# Mutating a minibinder against the Nudix hydrolase lmo0368

The target was lmo0368, an uncharacterized Nudix hydrolase from Listeria monocytogenes serovar 1/2a.

Target sequence: MEEWDLLNENRELTGKTHIRGEKLAPGELHLVIHVCIFNEKGQLLIQKRQKDKEGWPNYWDLSAAGSALKGETSQQAAEREVQEELGIMIDLSGTRAKFSYHFEEGFDDYWFITKDVQLSDLTLQKEEVADARFVTKEELEALRSSGEFIPYFFLNQLFNLKNATTIHF

Starting binder sequence: GLTPPEKALIVDIRQYDAFIAEVRERIRKNEDMSEKEKQAFYKEADRFQEQAHKLLKKLLKKGQ

Predicted structure:
Amino acid sequence: MEEWDLLNENRELTGKTHIRGEKLAPGELHLVIHVCIFNEKGQLLIQKRQKDKEGWPNYWDLSAAGSALKGETSQQAAEREVQEELGIMIDLSGTRAKFSYHFEEGFDDYWFITKDVQLSDLTLQKEEVADARFVTKEELEALRSSGEFIPYFFLNQLFNLKNATTIHF
Amino acid sequence: GLTPPEKALIVDIRQYDAFIAEVRERIRKNEDMSEKEKQAFYKEADRFQEQAHKLLKKLLKKGQ
């Protein structure tokens, strides 16, 4: 049973919490994180979601993702999800989410990191992650076009966003 | 003015509704998906379109 802190539209803690699966009241928001891990060759680590997942079964996704738990910052949630799903440690200290999007039920934070990591370094959480691979920009675009990747609206610009120092939204 | 990444996002977002409509149609036709599974996907597609449309409005205003 997952418990989340609730935020208001100014991204301030309300002091209330929410149990995953229950309907959020209007104006009650939660935090979702996404992590993009690039190797030193500039390729993106992607994961394939298990076939029995309720959301996006068998789709390729970014490196890791999940909801922030009660008491977690965005950074803590991002680091925890990478450790849980991929079995590696990342350190996002001194950085911030590259960009964030607000939607009706919450905030999506996107974290970017370059790390010297090989597929052999990973221990995939088999209940959640069916596969992992590194992809170039062109390979990512092919997966998007074939309908095999979660259709993020920014996906074709992901590699450009990696190199951006500031993106104003 | 807009940065090069921001200009590129505008181009992609202007095409996104057409792209996601094709994805929705592929899901609609998928006979191996239950209606509950399809509705969960549609909710997520709505989320992406909402975010994209909000971002487009902000970018177009910034570029004026």
């Amino acid at each position: 049973m997952e418990e989340w802190d609730l935020l208001n539209e100014n991204r301030e803690l309300t002091g209330k919490t929410h149990i995953r699966g229950e309907k959020l009241a209007p104006g009650e928001l939660h935090l979702v994180i996404h992590v993009c891990i690039f190797n030193e060759k500039g390729q993106l680590l992607i994961q394939k979601r298990q076939k029995d997942k309720e959301g996006w079964p068998n789709y390729w996704d970014l490196s890791a993702a999940g909801s922030a738990l009660k008491g977690e910052t965005s950074q803590q949630a991002a680091e925890r999800e990478v450790q849980e799903e991929l079995g590696i440690m990342i350190d996002l200290s001194g950085t911030r989410a590259k960009f964030s999007y607000h939607f009706e039920e919450g905030f999506d934070d996107y974290w970017f990191i370059t790390k010297d990591v090989q597929l052999s370094d990973l221990t995939l959480q088999k209940e959640e992650v069916a596969d992992a691979r590194f992809v170039t920009k062109e390979e990512l675009e092919a997966l998007r076009s074939s309908g095999e990747f979660i259709p993020y609206f920014f996906l074709n610009q992901l590699f450009n966003l990696k190199n951006a120092t500031t993106i104003h939204f | 003015g807009l940065t090069p990444p921001e200009k590129a996002l505008i181009v992609d977002i202007r095409q996104y509704d057409a792209f996601i409509a094709e994805v929705r149609e592929r899901i609609r036709k998928n006979e191996d998906m239950s209606e509950k599974e399809k509705q969960a996907f549609y909710k997520e597609a709505d989320r992406f379109q909402e975010q994209a449309h909000k971002l487009l409005k902000k970018l177009l205003k910034k570029g004026q």

All structures and binding outcomes here were predicted by a computational model, and none was measured experimentally.

## Round 1

The binder containing Phe19 to Tyr and Glu44 to Asn was predicted to bind more loosely than the starting design, which remained the current lead. On the first helix, Tyr19 still lay against target Arg144 and Pro151 and added a hydrogen bond to the Arg144 backbone. On the second, Asn44 still met target Trp56. Losses elsewhere, including binder Lys43's salt bridge to target Glu105, may have outweighed the gains.

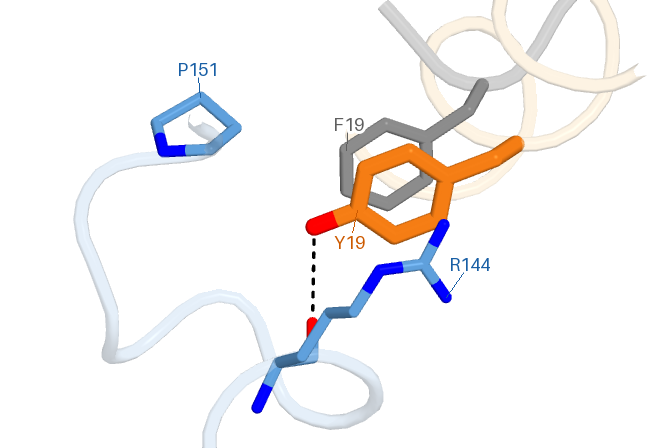
Phe19 to Tyr, with the old side chain gray, the new one orange, and target Arg144 and Pro151 blue. In every panel, a dashed line is a polar contact in that particular model; some don't hold up in repeat predictions, and the text doesn't count them.

## Round 2

The model said that Leu9 to Phe with Arg26 to Lys left the interface about as strong, so neither was kept. The larger ring at position 9 retained target Phe154 and exchanged Gln157 for Leu161 and Phe169, plausible partners for a nonpolar side chain. Lys26 hydrogen-bonded to the backbone of target Ser145, which the arginine had only grazed.

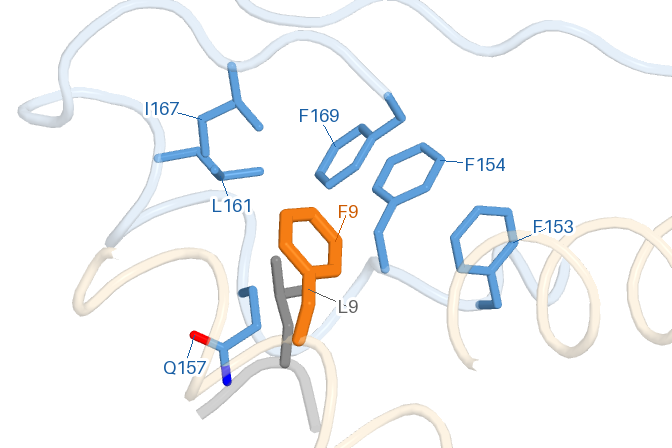
Leu9 to Phe among target Phe154, Gln157, Leu161 and Phe169.

## Round 3

As for Glu6 to Gln with Asp12 to Leu, predicted binding ended up far worse, and both were discarded. Binder Glu6 had only brushed target His168, whereas Asp12 had hydrogen-bonded to target Gln157, which a leucine side chain cannot do. That loss may have mattered, but the model could not place this variant reliably.

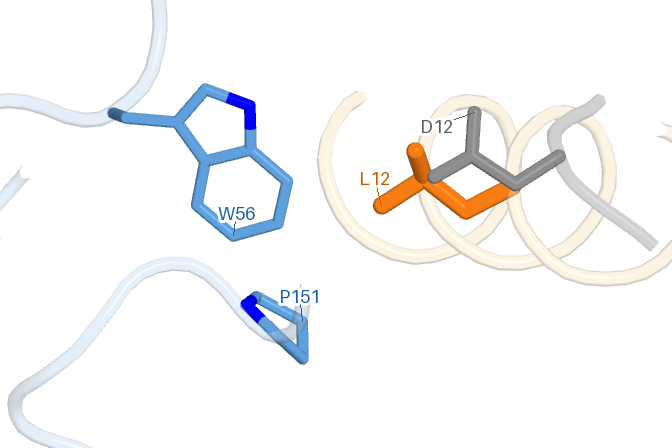
Asp12 to Leu, with the old binder laid onto the new pose and target Trp56 and Pro151 drawn.

## Round 4

In the variant carrying Glu6 to Asp and Phe48 to Tyr, predicted affinity probably decreased, and the current lead stood. Position 6 stayed peripheral. Like the phenylalanine, Tyr48 rested against target Trp56, Ile150, Pro151 and Tyr152. Its hydroxyl may have suited this largely nonpolar patch poorly, although the contacts showed no clear cause.

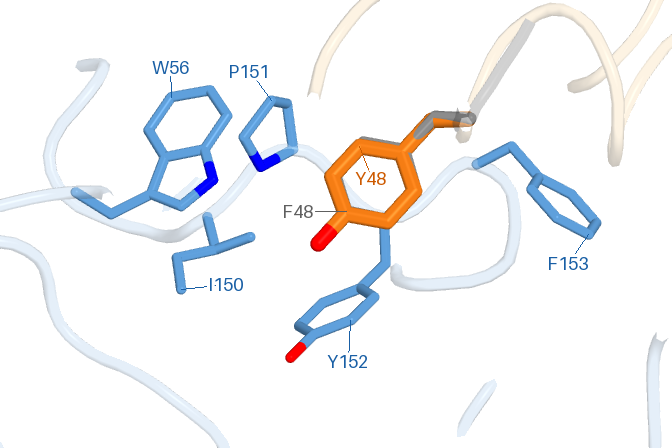
Phe48 to Tyr beside target Trp56, Ile150, Pro151 and Tyr152.

## Round 5

Our model suggested that Glu37 to Gln with Ala45 to Met enhanced recognition of the target, and this variant became the current lead. Neither residue at position 37 made a lasting contact. Met45, however, reached from the second helix to target Trp56, which alanine had not. A flexible nonpolar chain covering the indole ring was a plausible cause, though neither mutation was tested alone.

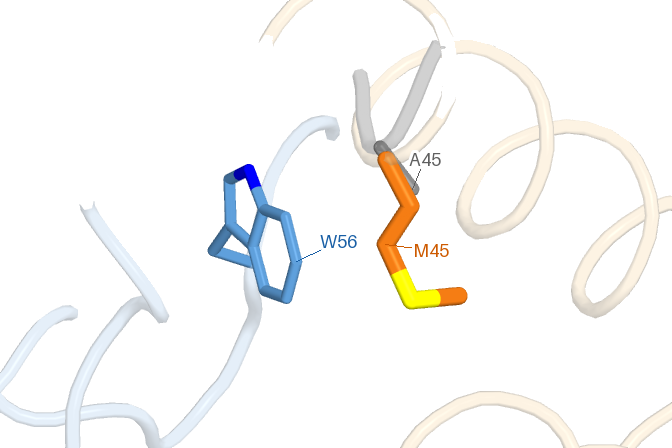
Ala45 to Met beside target Trp56.

## Round 6

The sequence containing Tyr16 to Trp and Gln51 to Tyr was predicted to bind far more loosely and was rejected. Binder Tyr16 had hydrogen-bonded to the backbone of target Pro151. Binder Gln51 had bonded to target Asp108 while lying among Tyr101, Phe103 and Phe153. Larger side chains may have disrupted either site, but the new arrangement was too uncertain to interpret.

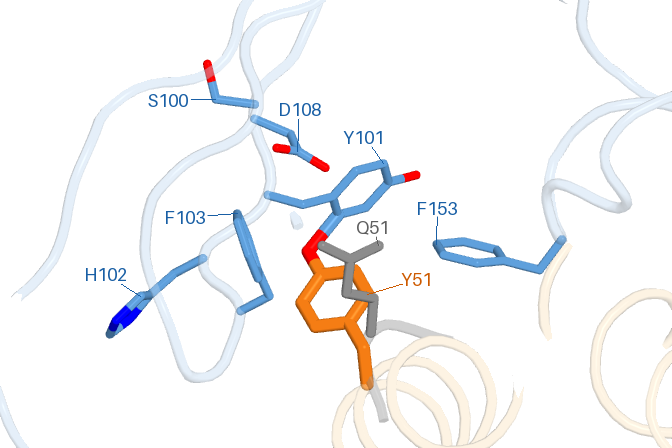
Gln51 to Tyr among target Tyr101, Phe103, Asp108 and Phe153.

## Round 7

According to the model, Pro5 to Leu with Val23 to Gln strengthened the interface, and both joined the current lead. Near the start of the first helix, proline had only skimmed the target, whereas Leu5 settled against target Gln157 and Leu161. Gln23 gained only faint contact with target Gly147 and Pro151. The leucine may have buried more surface, although the two effects were not separated.

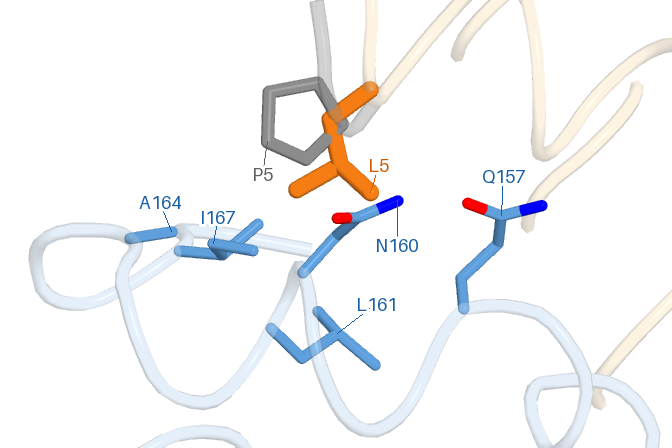
Pro5 to Leu near target Gln157, Asn160, Leu161 and Ala164.

## Round 8

With Asp12 to Thr and Phe48 to Ile, the binder ended up binding worse in the prediction, and neither was retained. Thr12 preserved the hydrogen bond to target Gln157. Ile48 kept target Pro151 but traded Ile150 and Tyr152 for Trp56 and Phe153. Isoleucine branches close to the backbone and may have fitted poorly, though binder Ala8 and Leu9 also lost contacts.

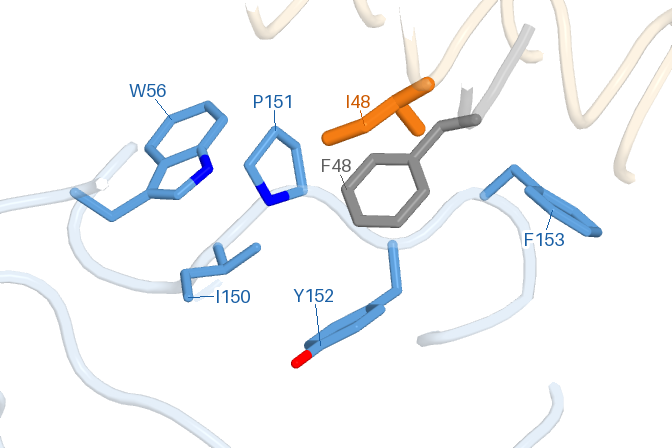
Phe48 to Ile among target Trp56, Ile150, Pro151, Tyr152 and Phe153.

## Round 9

The variant with Arg26 to Thr matched the current lead in predicted affinity and was not adopted. Arginine had hydrogen-bonded to the backbone of target Ser146, while the shorter threonine made no persistent contact. That bond apparently contributed little.

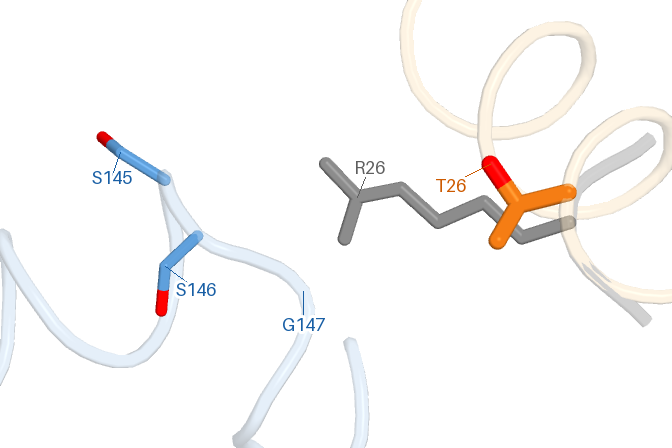
Arg26 to Thr near target Ser145, Ser146 and Gly147.

## Round 10

Our model suggested that Phe41 to Ala improved recognition, and the mutation entered the current lead. Phenylalanine had touched target Trp56, Pro57 and Tyr59, and alanine kept only Trp56. However, binder Ile27 now met target Trp56, binder Met33 met target Pro57, and binder Gln37 hydrogen-bonded to the backbone of target Lys51. Removing the ring probably let this target loop sit closer to the binder.

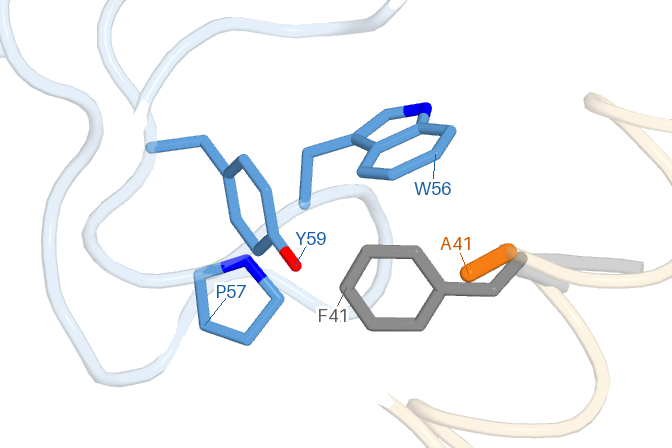
Phe41 to Ala beside target Trp56, Pro57 and Tyr59.

## Round 11

The sequence containing Tyr16 to Leu and Met33 to Leu bound with about the same computed tightness and was set aside. Leu16 lost the backbone hydrogen bond to target Pro151 and the contact with Tyr152 but still covered Phe153, suggesting that the bond was dispensable. In the binder's loop, Leu33 met target Pro57 as methionine had.

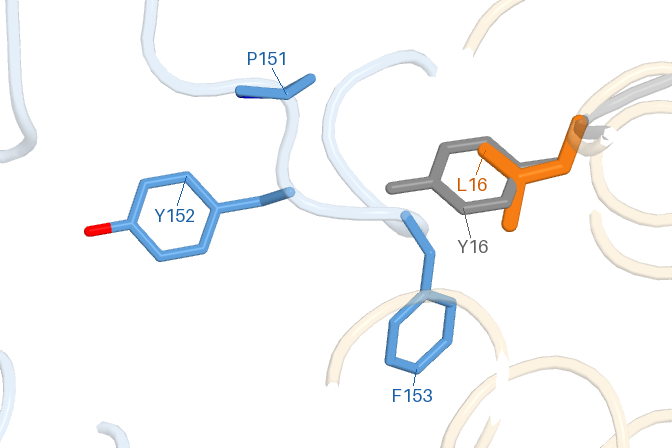
Tyr16 to Leu beside target Pro151, Tyr152 and Phe153.

## Round 12

The model said that Ala40 to Asn left interface strength essentially intact, so alanine stayed. The new amide turned a glancing contact with target Glu54 into a backbone hydrogen bond. Losses elsewhere, including binder Lys43's salt bridge to target Glu105, may have offset it.

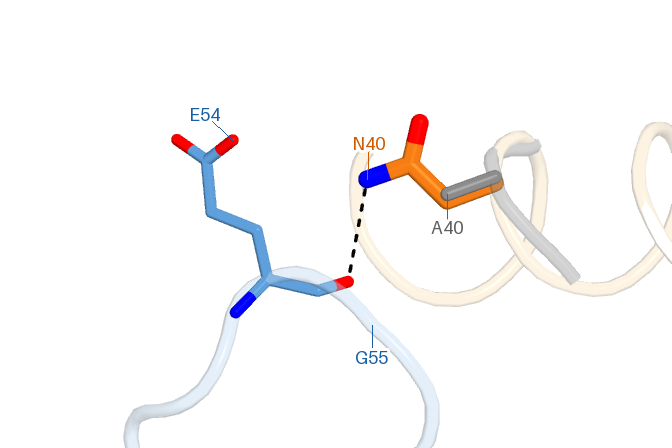
Ala40 to Asn near target Glu54 and Gly55.

## Round 13

As for Glu44 to Val with Ala52 to Trp, modelled binding ended up worse, and both were dropped. Val44 still touched target Trp56 but lost glutamate's hydrogen bond to it. Trp52 reached only target Phe153, as alanine had. Its bulk may have shifted the first helix, where binder Leu5, Ala8 and Leu9 lost contacts, but either mutation could have been responsible.

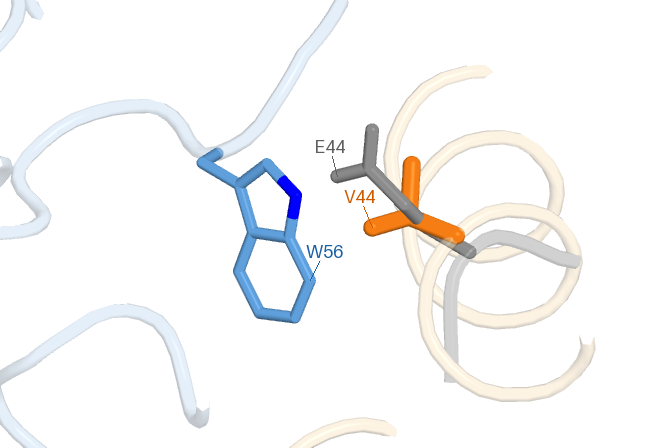
Glu44 to Val beside target Trp56.

## Round 14

For the variant with Gln37 to Leu and Leu55 to Trp, predicted affinity was level with the current lead, which was retained. Leu37 gave up hydrogen bonds to the backbone of target Lys51 and Lys53 while staying against Glu54 and Pro57. Trp55 added target Phe99 to its neighbors Phe153 and Phe169. The effects were perhaps small or opposed.

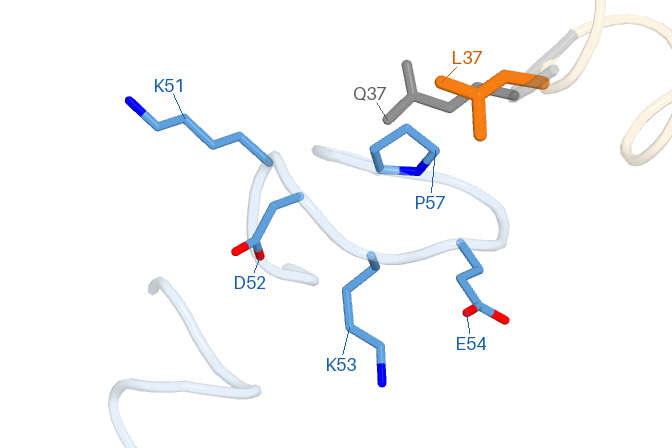
Gln37 to Leu near target Lys51, Lys53, Glu54 and Pro57.

## Round 15

Our model suggested that Ala8 to Gln with Phe19 to Glu hardly affected recognition, and neither was carried forward. Position 8 stayed against target Gln157. Glu19 replaced the ring's packing against target Arg144 and Pro151 with a salt bridge to Arg144, so charge pairing may have compensated for nonpolar contact.

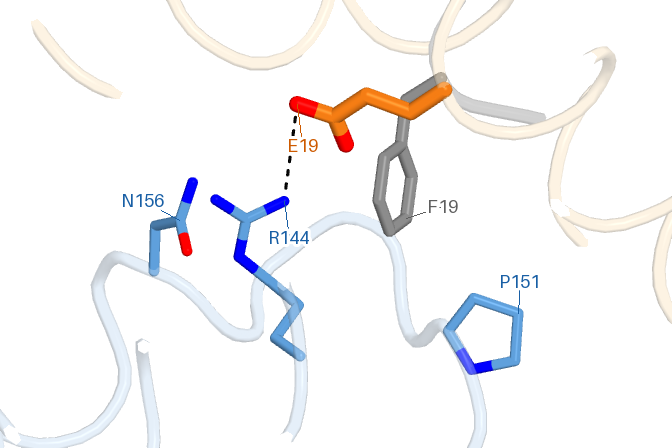
Phe19 to Glu near target Arg144, Pro151 and Asn156.

## Round 16

The sequence containing Ile13 to Phe and Gln37 to Phe was predicted to bind about as tightly, leaving the current lead in place. Binder Phe13 kept the contact with target Phe153. Phe37, like leucine earlier, lost the backbone hydrogen bonds but still leaned on target Glu54 and Pro57, again suggesting that those bonds were replaceable.

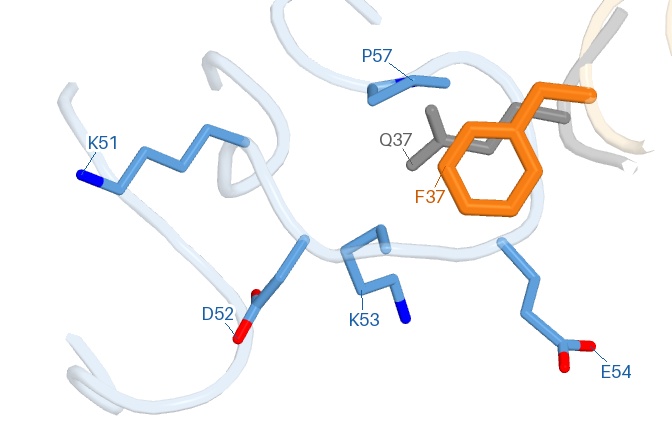
Gln37 to Phe near target Lys51, Lys53, Glu54 and Pro57.

## Round 17

The model indicated that Arg26 to Lys with Phe48 to Tyr weakened the interface, and the pair was rejected. Lys26 kept a backbone bond to target Ser146 but lost Ser145, while Tyr48 lost touch with target Tyr152. Since position 26 had tolerated lysine and threonine, and Tyr48 had already accompanied a probable decline, the added hydroxyl was the likelier cause.

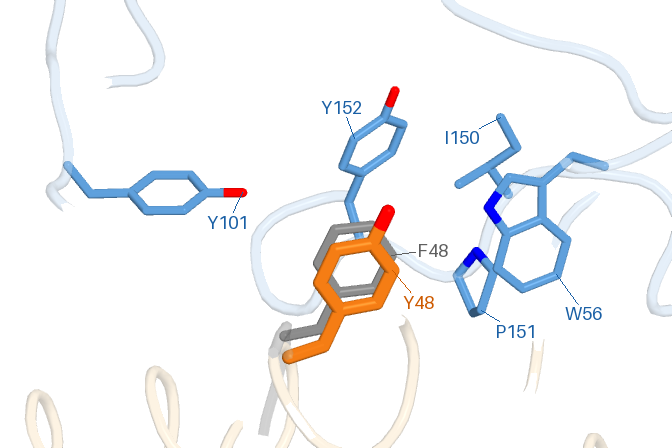
Phe48 to Tyr among target Trp56, Tyr101, Ile150, Pro151 and Tyr152.

## Round 18

With Arg26 to His and Phe48 to Leu, the binder was expected to bind about as well as before, and the current lead was unchanged. His26 made no stable contact. Leu48 lost target Ile150 but, unlike isoleucine, held both Pro151 and Tyr152. A suitably shaped nonpolar side chain therefore seemed sufficient without an aromatic ring.

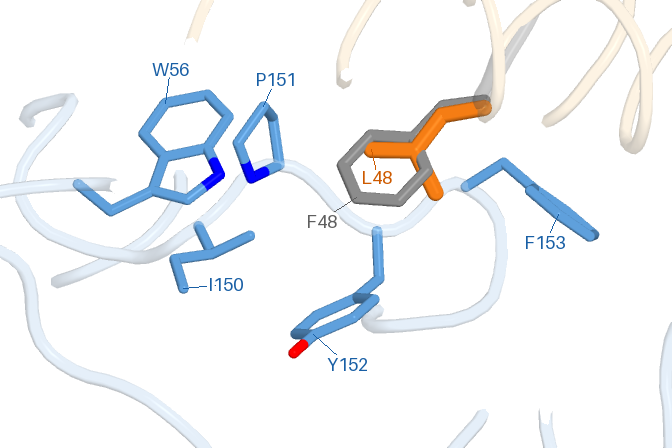
Phe48 to Leu among target Trp56, Ile150, Pro151 and Tyr152.

## The final design and what the target favors

The best design was that of round 10, combining Pro5 to Leu, Val23 to Gln, Glu37 to Gln, Phe41 to Ala and Ala45 to Met. Its predicted binding was far better than that of the start, and its interface was modelled with confidence.

Final binder sequence: GLTPLEKALIVDIRQYDAFIAEQRERIRKNEDMSEKQKQAAYKEMDRFQEQAHKLLKKLLKKGQ

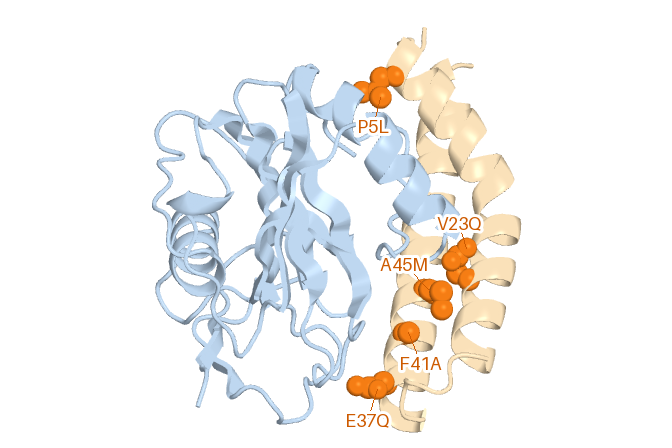
The final complex, with the target pale blue, the binder pale orange and side chains that differ from the start as orange spheres.

The predictions favored nonpolar coverage of the target's Ile150 to Phe154 stretch by binder positions 9, 13, 16, 20 and 48, with phenylalanine or leucine at 48. Around target Trp56 they favored a small alanine at 41, the only gain isolated by a single mutation, alongside a long methionine at 45. Leucine at 5 extended the interface to target Leu161, while polar Asp12 and Gln51 hydrogen-bonded to target Gln157 and Asp108, respectively.

Binder positions 26 and 37 accepted varied side chains, and extra hydrogen bonds did not reliably help. The predictions argued against tyrosine or isoleucine at 48, Tyr19 with Asn44, and Val44 with Trp52. They most strongly disfavored Gln6 with Leu12, and Trp16 with Tyr51. All these cautions came from paired mutations, so the cost of each individual residue remained uncertain.